Scientist: The site's most distinctive residue is the serine of an Asp-Ser-Leu motif, where acyl carrier proteins typically carry their phosphopantetheine arm. Our target is an acyl carrier protein from Comamonadaceae, and the binder is an antibody Fv.

Target: MSHPQLPTIQRIISESLLIPADRIALENPIAGLHNIDSLSFEMIIVAMEAESGKSIEPENLMPLKTVGDLADLLNKLKQTS

Starting design: VH: QVQLVQSGAEVKKPGSSVKVSCKASGGTYTTIIISWVRQAPGQGLEWMGWIDIEDGVTNYAQKFQGRVIITADESSNTAYMELNSLKSEDTAVYYCAKIFPLDEEEYSYLGPDPIDIWGQGTMVTVSS VL: DIVLTQTPLSLPVSLGDQASISCRSSQSHRHLSEFTELHWYLQKPGQSPKLLIYKASDRYSGVPDRFSGSGSGTDFTLKISRVEAEDLGVYFCSQSTLFFRYTFGAGTKLELK

This is the structural model for those sequences.
Amino acid sequence: MSHPQLPTIQRIISESLLIPADRIALENPIAGLHNIDSLSFEMIIVAMEAESGKSIEPENLMPLKTVGDLADLLNKLKQTS
Amino acid sequence: QVQLVQSGAEVKKPGSSVKVSCKASGGTYTTIIISWVRQAPGQGLEWMGWIDIEDGVTNYAQKFQGRVIITADESSNTAYMELNSLKSEDTAVYYCAKIFPLDEEEYSYLGPDPIDIWGQGTMVTVSS
Amino acid sequence: DIVLTQTPLSLPVSLGDQASISCRSSQSHRHLSEFTELHWYLQKPGQSPKLLIYKASDRYSGVPDRFSGSGSGTDFTLKISRVEAEDLGVYFCSQSTLFFRYTFGAGTKLELK
Repeated sequence: MSHPQLPTIQRIISESLLIPADRIALENPIAGLHNIDSLSFEMIIVAMEAESGKSIEPENLMPLKTVGDLADLLNKLKQTS
Repeated sequence: QVQLVQSGAEVKKPGSSVKVSCKASGGTYTTIIISWVRQAPGQGLEWMGWIDIEDGVTNYAQKFQGRVIITADESSNTAYMELNSLKSEDTAVYYCAKIFPLDEEEYSYLGPDPIDIWGQGTMVTVSS
Repeated sequence: DIVLTQTPLSLPVSLGDQASISCRSSQSHRHLSEFTELHWYLQKPGQSPKLLIYKASDRYSGVPDRFSGSGSGTDFTLKISRVEAEDLGVYFCSQSTLFFRYTFGAGTKLELK
């Protein structure tokens, strides 16, 4: 349904990949996003770090498959002290 | 044991397109990701892109974005690579190859899994 | 993009020699270093490439133990302890990254003197 971080994750992905934010849905596989590669994915991760004020450890990246997983990770980071 | 069998050699004119097929048989079919790699005569290997046969997810090398279309027919376990607007520089052997899953559980597209099983190659010659 | 530099490009040997092939990777990003692996392939004349070593040092199934891989970070080495005739061909290093993206070295031709 709605995700509290969807607008934020859409903006981050849109700016990093140069694709329209409204084309980005929670069910989209990260690997299938237009212009996704190692560099653009790192840009997304760095933007998420800036947004949350937290570092993202590589082991937190291993289970990610979808945009929804990115949104879940961002939400978790914002809730952590 | 998975085997990859490709369609036969093709001779094409500049400006045309080619579509190479790659049929996977044998082994386990629960998740098969087919990568495409080409090799110009006397030269090295160049990765082009891949497709997950099950769900049609694709990823392309930037050099080929917009010229290559990779598709699959899950029912026949066949992947296809179509390269458009051919030039003489596209003369090469085109290989399909299977990704070797390093995690025995469900695939993560974030893994850096290697290629292990290669098709026999398809020679595509582009001459005017 | 990642660039792989192999040395030497041609390696003449006698059968029974030890052989050593180097692969140097360009810089990798700090966040993504765990999502990058180096592999070695052999392409014999007229054949498709075959996987020899993955994850720098793991031998693929059926690969003889005279092949060993080592290295980490940016510098990697493939060694053959005693070259046999069936080992002749072109050796490629390859780096895989996130989203199953690949870069290949230019190759090292292992050939008889």

Colleague: That serine is S38. Numbering runs sequentially along each chain, with no antibody scheme. I call binder residues heavy or light, so any others are the target's. All structures and binding effects here are computed predictions, and none is a laboratory measurement.

Scientist: If the first round tries light H31R, what would you anticipate for binding?

Colleague: A predicted improvement. In CDR-L1, the histidine hydrogen-bonds to E49. Arginine makes that a salt bridge, rests against E42 and hydrogen-bonds to the I56 backbone. A long, positive side chain seems well suited to this acidic helix face. The substitution is carried forward, and each round builds on the best design so far.

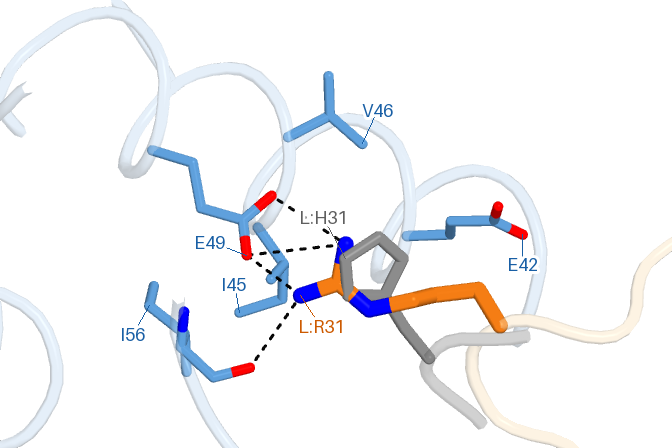
Light H31R near target E42, E49 and I56, with the old side chain gray, the new one orange and target residues blue. These views use one predicted model apiece and draw its polar contacts as dashes; a bond that most other predictions lack is treated as absent in the text.

Scientist: How would you describe the impact of light R31S + light F99W?

Colleague: Strongly negative, by prediction. Serine hydrogen-bonds to E42 but gives up E49 and I56. In CDR-L3, tryptophan touches the same residues as phenylalanine: I30, A31, I36, D37 and F41. The lost arginine contacts are the visible cost, though the larger ring may also fit less well.

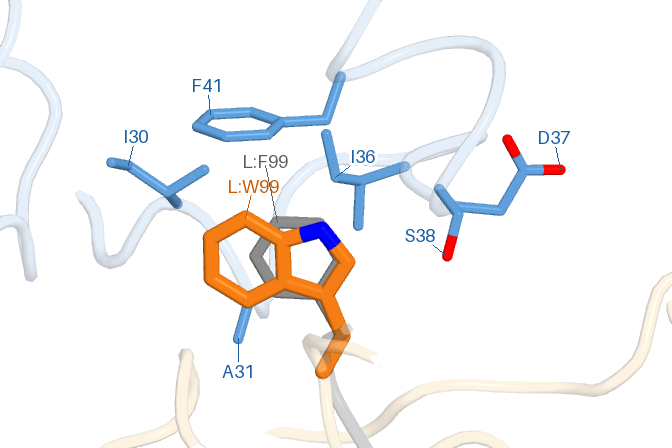
Light F99W among target I30, A31, I36, D37 and F41.

Scientist: True or false: heavy N59W + light H29Y + light L98E strengthens predicted binding.

Colleague: False; it is predicted to get much weaker. Heavy W59, in CDR-H2, trades a hydrogen bond to the A31 backbone for contact with I36 and D37. Light Y29 lets go of L39. Light E98 hydrogen-bonds to S38, which the leucine leaned on, but brings a negative charge near acidic D37. New bonds elsewhere evidently don't compensate, and no single culprit can be named.

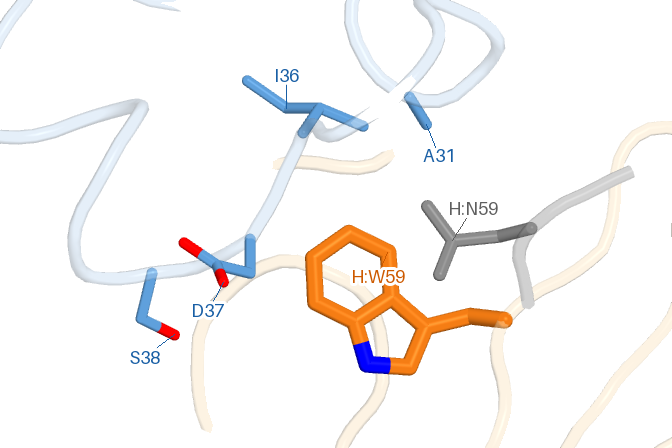
Heavy N59W near target A31, I36 and D37.

Scientist: If the binder carried heavy E106Y + heavy L110I + light L32F, would its modelled binding get stronger?

Colleague: Yes, it is expected to, and all three are kept. Light F32 leaves F41, stays on E42 and reaches I45 and L61, hydrophobic surface that plausibly suits an aromatic ring. In CDR-H3, heavy I110 keeps L61 but also leaves F41. Heavy 106 has no stable contact before or after, its starting salt bridge to K65 having already gone. The credit belongs to the set.

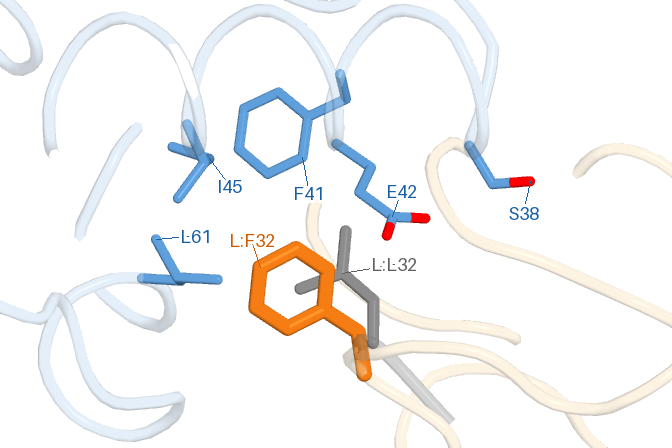
Light L32F beside target F41, E42, I45 and L61.

Scientist: Does heavy W50I + light R31V push predicted affinity up or down?

Colleague: Down, and far down in the model, so the pair is dropped. Heavy W50 in CDR-H2 lies against A31, which isoleucine fails to hold. Valine at light 31 still touches E42, but its side chain can bond with neither E49 nor I56. Both substitutions shorten a side chain, and either could be costly.

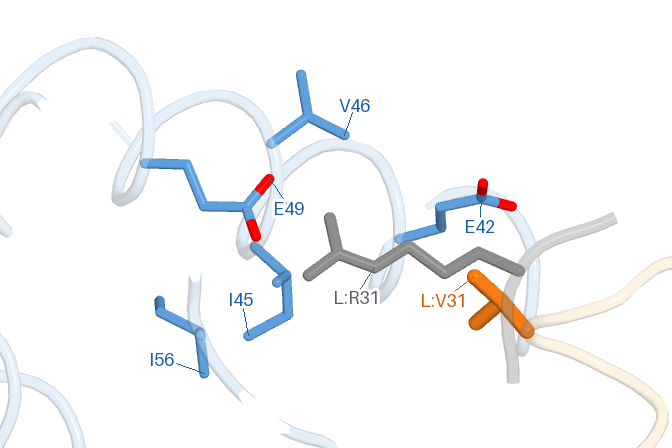
Light R31V facing target E42, E49 and I56.

Scientist: What outcome would you anticipate from light R30Y + light R101K?

Colleague: A predicted decline. Tyrosine in CDR-L1 extends the arginine's contact with L39 to S38 and E42, while lysine in CDR-L3 stays against D37. The contacts don't explain the drop, although removing a positive charge near this acidic surface might contribute.

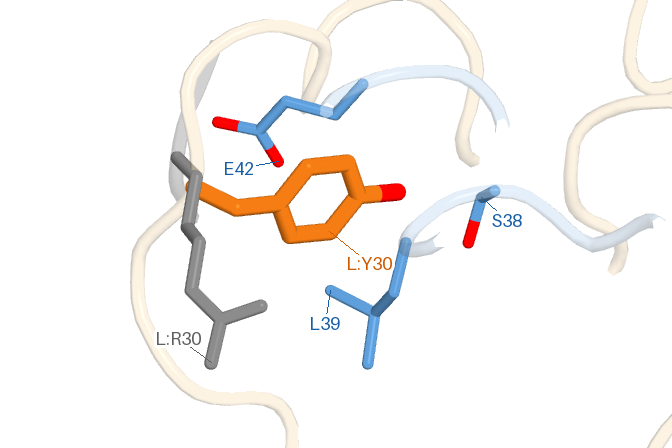
Light R30Y beside target S38, L39 and E42.

Scientist: And the impact of heavy I110W alone?

Colleague: Negative, the prediction says. Isoleucine touches only L61, whereas tryptophan spreads over F41, M62 and L64 and hydrogen-bonds to the backbone of L61 and L64. Meanwhile light L98 loses F41. I infer that the big ring crowds a space shared by both chains, so a richer set of contacts need not mean a better fit.

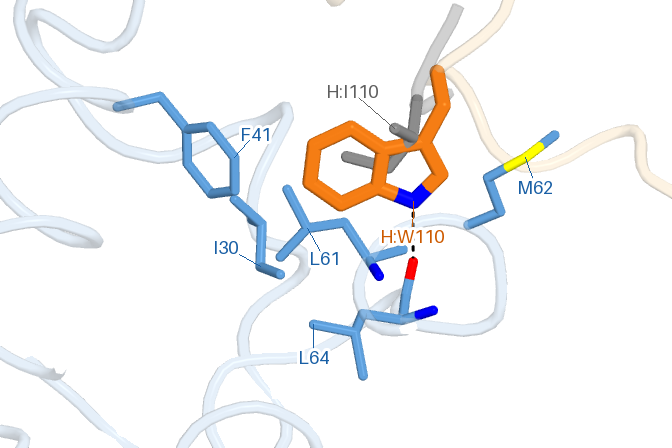
Heavy I110W among target F41, L61, M62 and L64.

Scientist: True or false: heavy V57A + heavy T58L improves modelled binding.

Colleague: False; the computed binding is far weaker. Heavy 57 still meets P29, and heavy 58 only grazes A31 and G32 either way. The contacts leave so large a loss unexplained. Perhaps these two β-branched residues help hold CDR-H2 in shape.

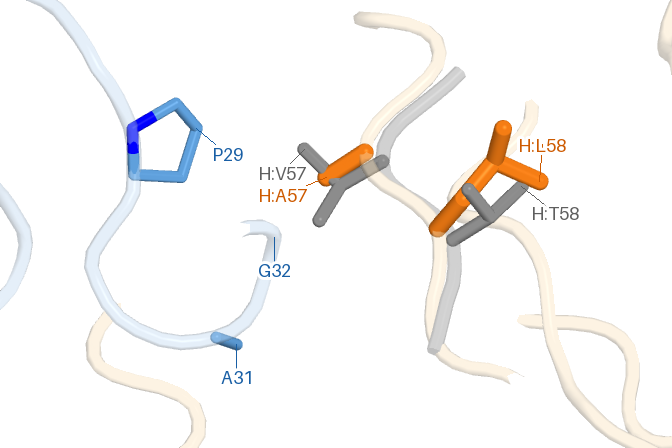
Heavy V57A + heavy T58L near target P29, A31 and G32.

Scientist: With heavy Y106F + light R31Y, would the model's binding get stronger?

Colleague: No, it is predicted to weaken. Neither ring at heavy 106 has a lasting target contact. Light Y31 keeps E42 and the I56 backbone bond and adds I45, but its link to E49 is a hydrogen bond instead of a salt bridge. That suggests the charge itself matters, though the tyrosine isn't tested alone.

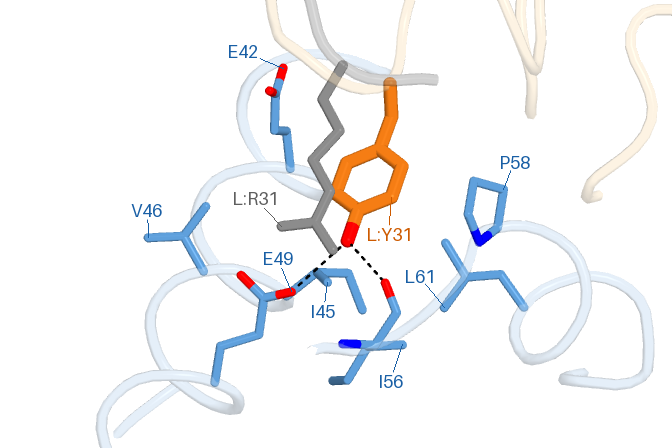
Light R31Y near target E42, I45, E49 and I56.

Scientist: Which way does light F35W + light T97Y move the expected affinity, up or down?

Colleague: Sharply down, in the prediction. Tryptophan covers the same P58, L61 and M62 as the CDR-L1 phenylalanine, and tyrosine in CDR-L3 only brushes S38, as threonine does. The contacts show no cause. Both side chains grow without gaining a partner, so crowding is one possibility.

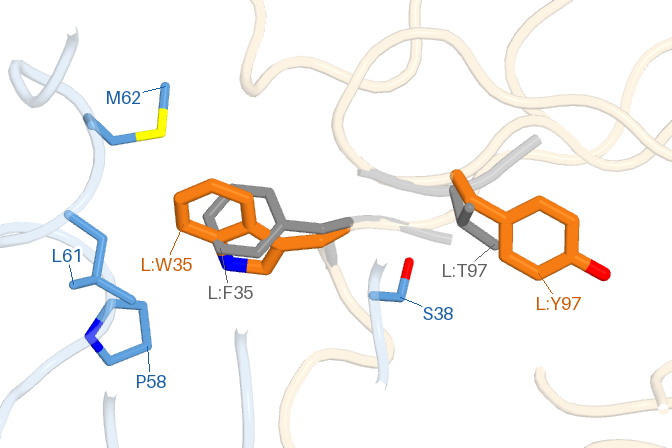
Light F35W + light T97Y with target S38, P58, L61 and M62.

Scientist: If this round tries heavy S108D, what do you expect?

Colleague: A decline in predicted binding. The CDR-H3 serine hydrogen-bonds to the M62 backbone. Aspartate loses that bond and sits against K65 without forming a salt bridge. Gains elsewhere, including a bond from light T97 to S38, don't rescue it. Serine's hydroxyl can donate a hydrogen bond and a carboxylate cannot, which may be the difference.

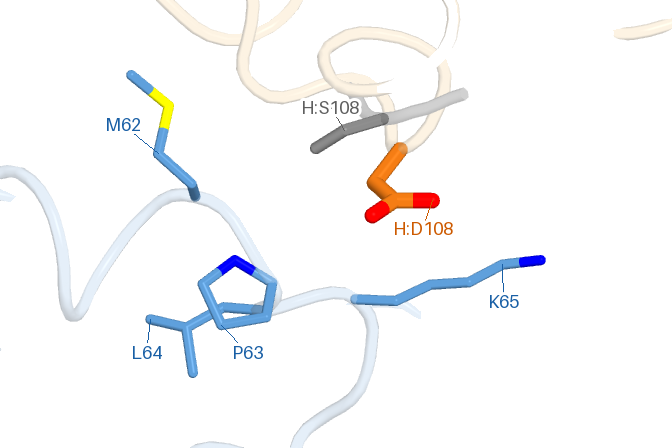
Heavy S108D beside target M62 and K65.

Scientist: How would you rate heavy Y106R + heavy S108F + light R31Y?

Colleague: Very negative, as modelled. Heavy R106 gains contact with M62, but heavy F108 exchanges the M62 backbone bond for contact with K65. Light Y31 retains only a hydrogen bond to E49, and light F32 slips off I45. Polar anchors weaken on both chains at once, which probably outweighs the added packing.

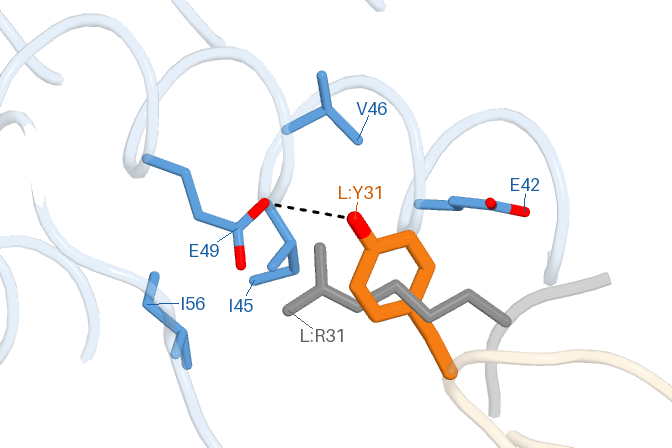
Light R31Y opposite target E42, E49 and I56.

Scientist: True or false: heavy N59Q + heavy Y106I tightens computed binding.

Colleague: False; it loosens in the prediction. Glutamine preserves the bond to the A31 backbone, and isoleucine picks up M62. However, heavy Q65 in the framework loses H34, and light R101 loses D37. The longer amide might shift the antibody slightly, but its effect can't be separated from the isoleucine's.

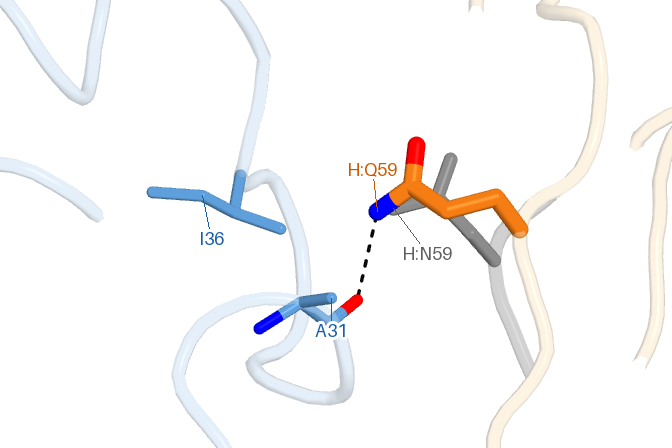
Heavy N59Q near target A31 and I36.

Scientist: Would light R30T + light F35L + light F99K make predicted binding stronger?

Colleague: No, it is expected to weaken greatly. Threonine loses L39, and leucine keeps L61 and M62 but drops P58. Lysine holds none of the patch that light F99 covers, although neighbouring light F100 takes up A31 and I36. A charged side chain is probably a poor match for that largely hydrophobic spot.

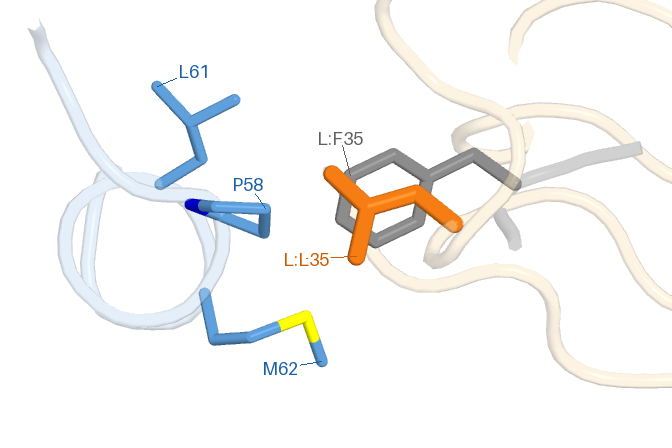
Light F35L beside target P58, L61 and M62.

Scientist: What's your opinion of heavy W50L + light F99I + light R101K: modelled affinity up or down?

Colleague: Down by a wide margin, according to the model. Heavy L50 loses A31, and light I99 keeps I36, D37 and F41 but misses I30 and A31. Light K101 comes away from D37. Heavy N59 and heavy Y109 also lose A31, which suggests that the two aromatic rings help seat a whole cluster around that small residue.

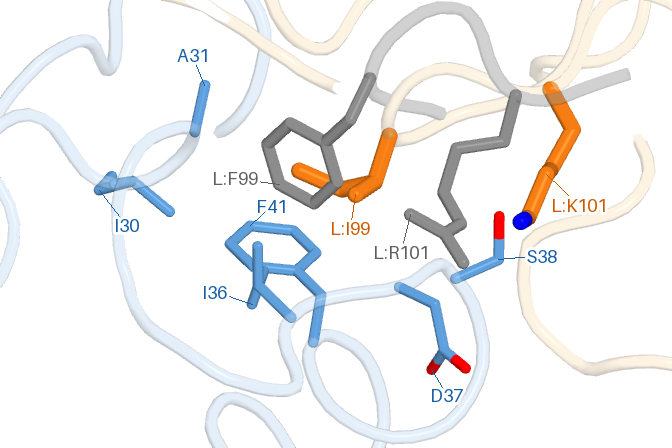
Light F99I + light R101K near target I30, A31, I36, D37 and F41.

Scientist: What would you anticipate from heavy Y106L + light R30W?

Colleague: Essentially no predicted change, so the best design so far stands. Heavy 106 still has no firm partner. Tryptophan at light 30 touches S38 in place of L39, and light R31 loses E42 while keeping E49 and I56. Both positions appear fairly tolerant here, unless opposing effects cancel.

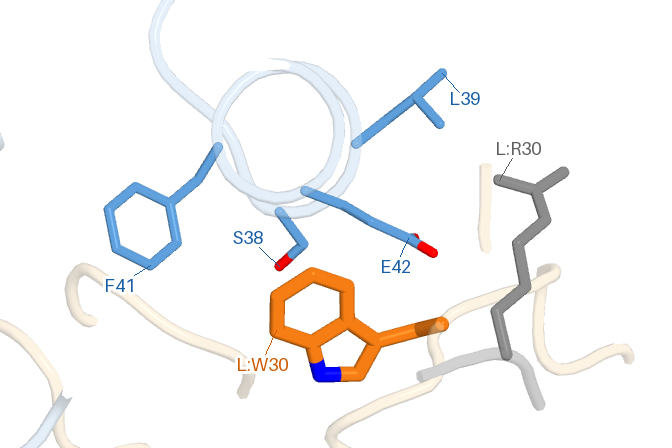
Light R30W near target S38, L39 and E42.

Scientist: How would you describe the effect of light E34R + light L98A?

Colleague: Negative, going by the prediction. Light R34 stays on P58 and adds a salt bridge to E59, but alanine gives up F41 and hardly reaches S38. Light R31 also loses E42 and the I56 backbone. The new charge pair apparently can't make up for those losses.

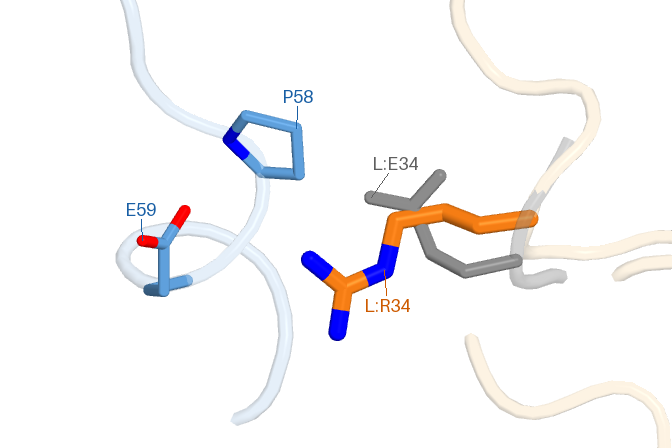
Light E34R beside target P58 and E59.

Scientist: True or false: heavy D103N + heavy Y107N strengthens predicted binding.

Colleague: True, it is predicted to improve, and both are kept. Heavy N103 just brushes M62, where the aspartate has no settled contact. Heavy N107 hydrogen-bonds through its backbone to K65, which the tyrosine only skims. Heavy D55 gains a salt bridge to K65, and heavy I110 reaches M62. The pair may let CDR-H3 settle closer, though neither substitution is isolated.

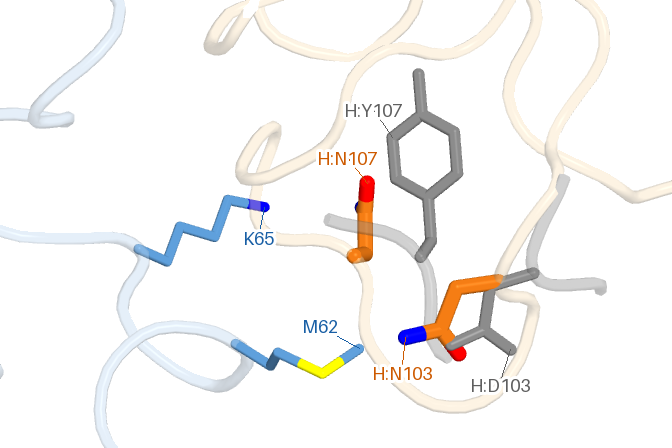
Heavy D103N + heavy Y107N near target M62 and K65.

Scientist: Which design comes out best overall?

Colleague: That one, combining light H31R + light L32F with heavy D103N + heavy E106Y + heavy Y107N + heavy L110I. It is predicted to bind far better than the start, with a confidently modelled interface in which heavy Y106 now lies on M62 and P63.

Final design: VH: QVQLVQSGAEVKKPGSSVKVSCKASGGTYTTIIISWVRQAPGQGLEWMGWIDIEDGVTNYAQKFQGRVIITADESSNTAYMELNSLKSEDTAVYYCAKIFPLNEEYNSYIGPDPIDIWGQGTMVTVSS VL: DIVLTQTPLSLPVSLGDQASISCRSSQSHRRFSEFTELHWYLQKPGQSPKLLIYKASDRYSGVPDRFSGSGSGTDFTLKISRVEAEDLGVYFCSQSTLFFRYTFGAGTKLELK

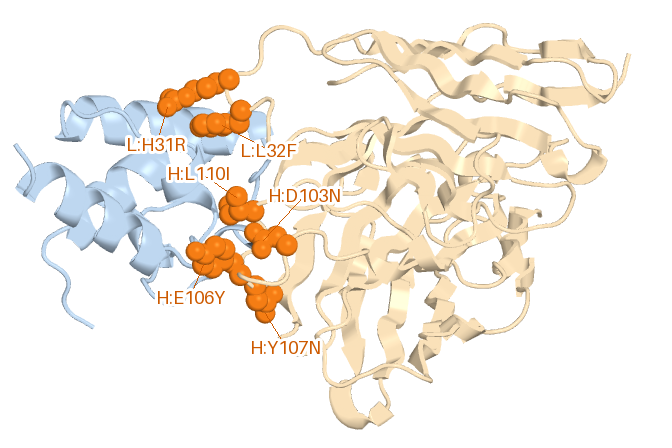
The whole final complex, with the target pale blue, the binder pale orange and side chains that differ from the start as orange spheres.

Scientist: So what does this target want from a binder?

Colleague: The predictions favor arginine at light 31, reaching E49 and the I56 backbone, and that is the only gain traced to a single substitution. They favor phenylalanines on the hydrophobic surfaces: light F99 at I30, I36 and F41, light F32 at I45 and L61, and light F35 at P58, L61 and M62. Light L98 covers F41, while heavy W50 and the amide of heavy N59 hold A31. Along M62 to K65, they favor small polar residues at heavy 107 and 108, a moderate hydrophobic one at heavy 110, and heavy D55 opposite the lysine.

They argue against tryptophan at heavy 110 and aspartate at heavy 108. With less certainty, since the substitutions come in groups, they also disfavor replacing light R31, shrinking heavy W50, resizing light F35 or light F99, and altering heavy V57 and heavy T58 together. Extra bulk or a new contact is a poor bargain in these models when it displaces an existing anchor.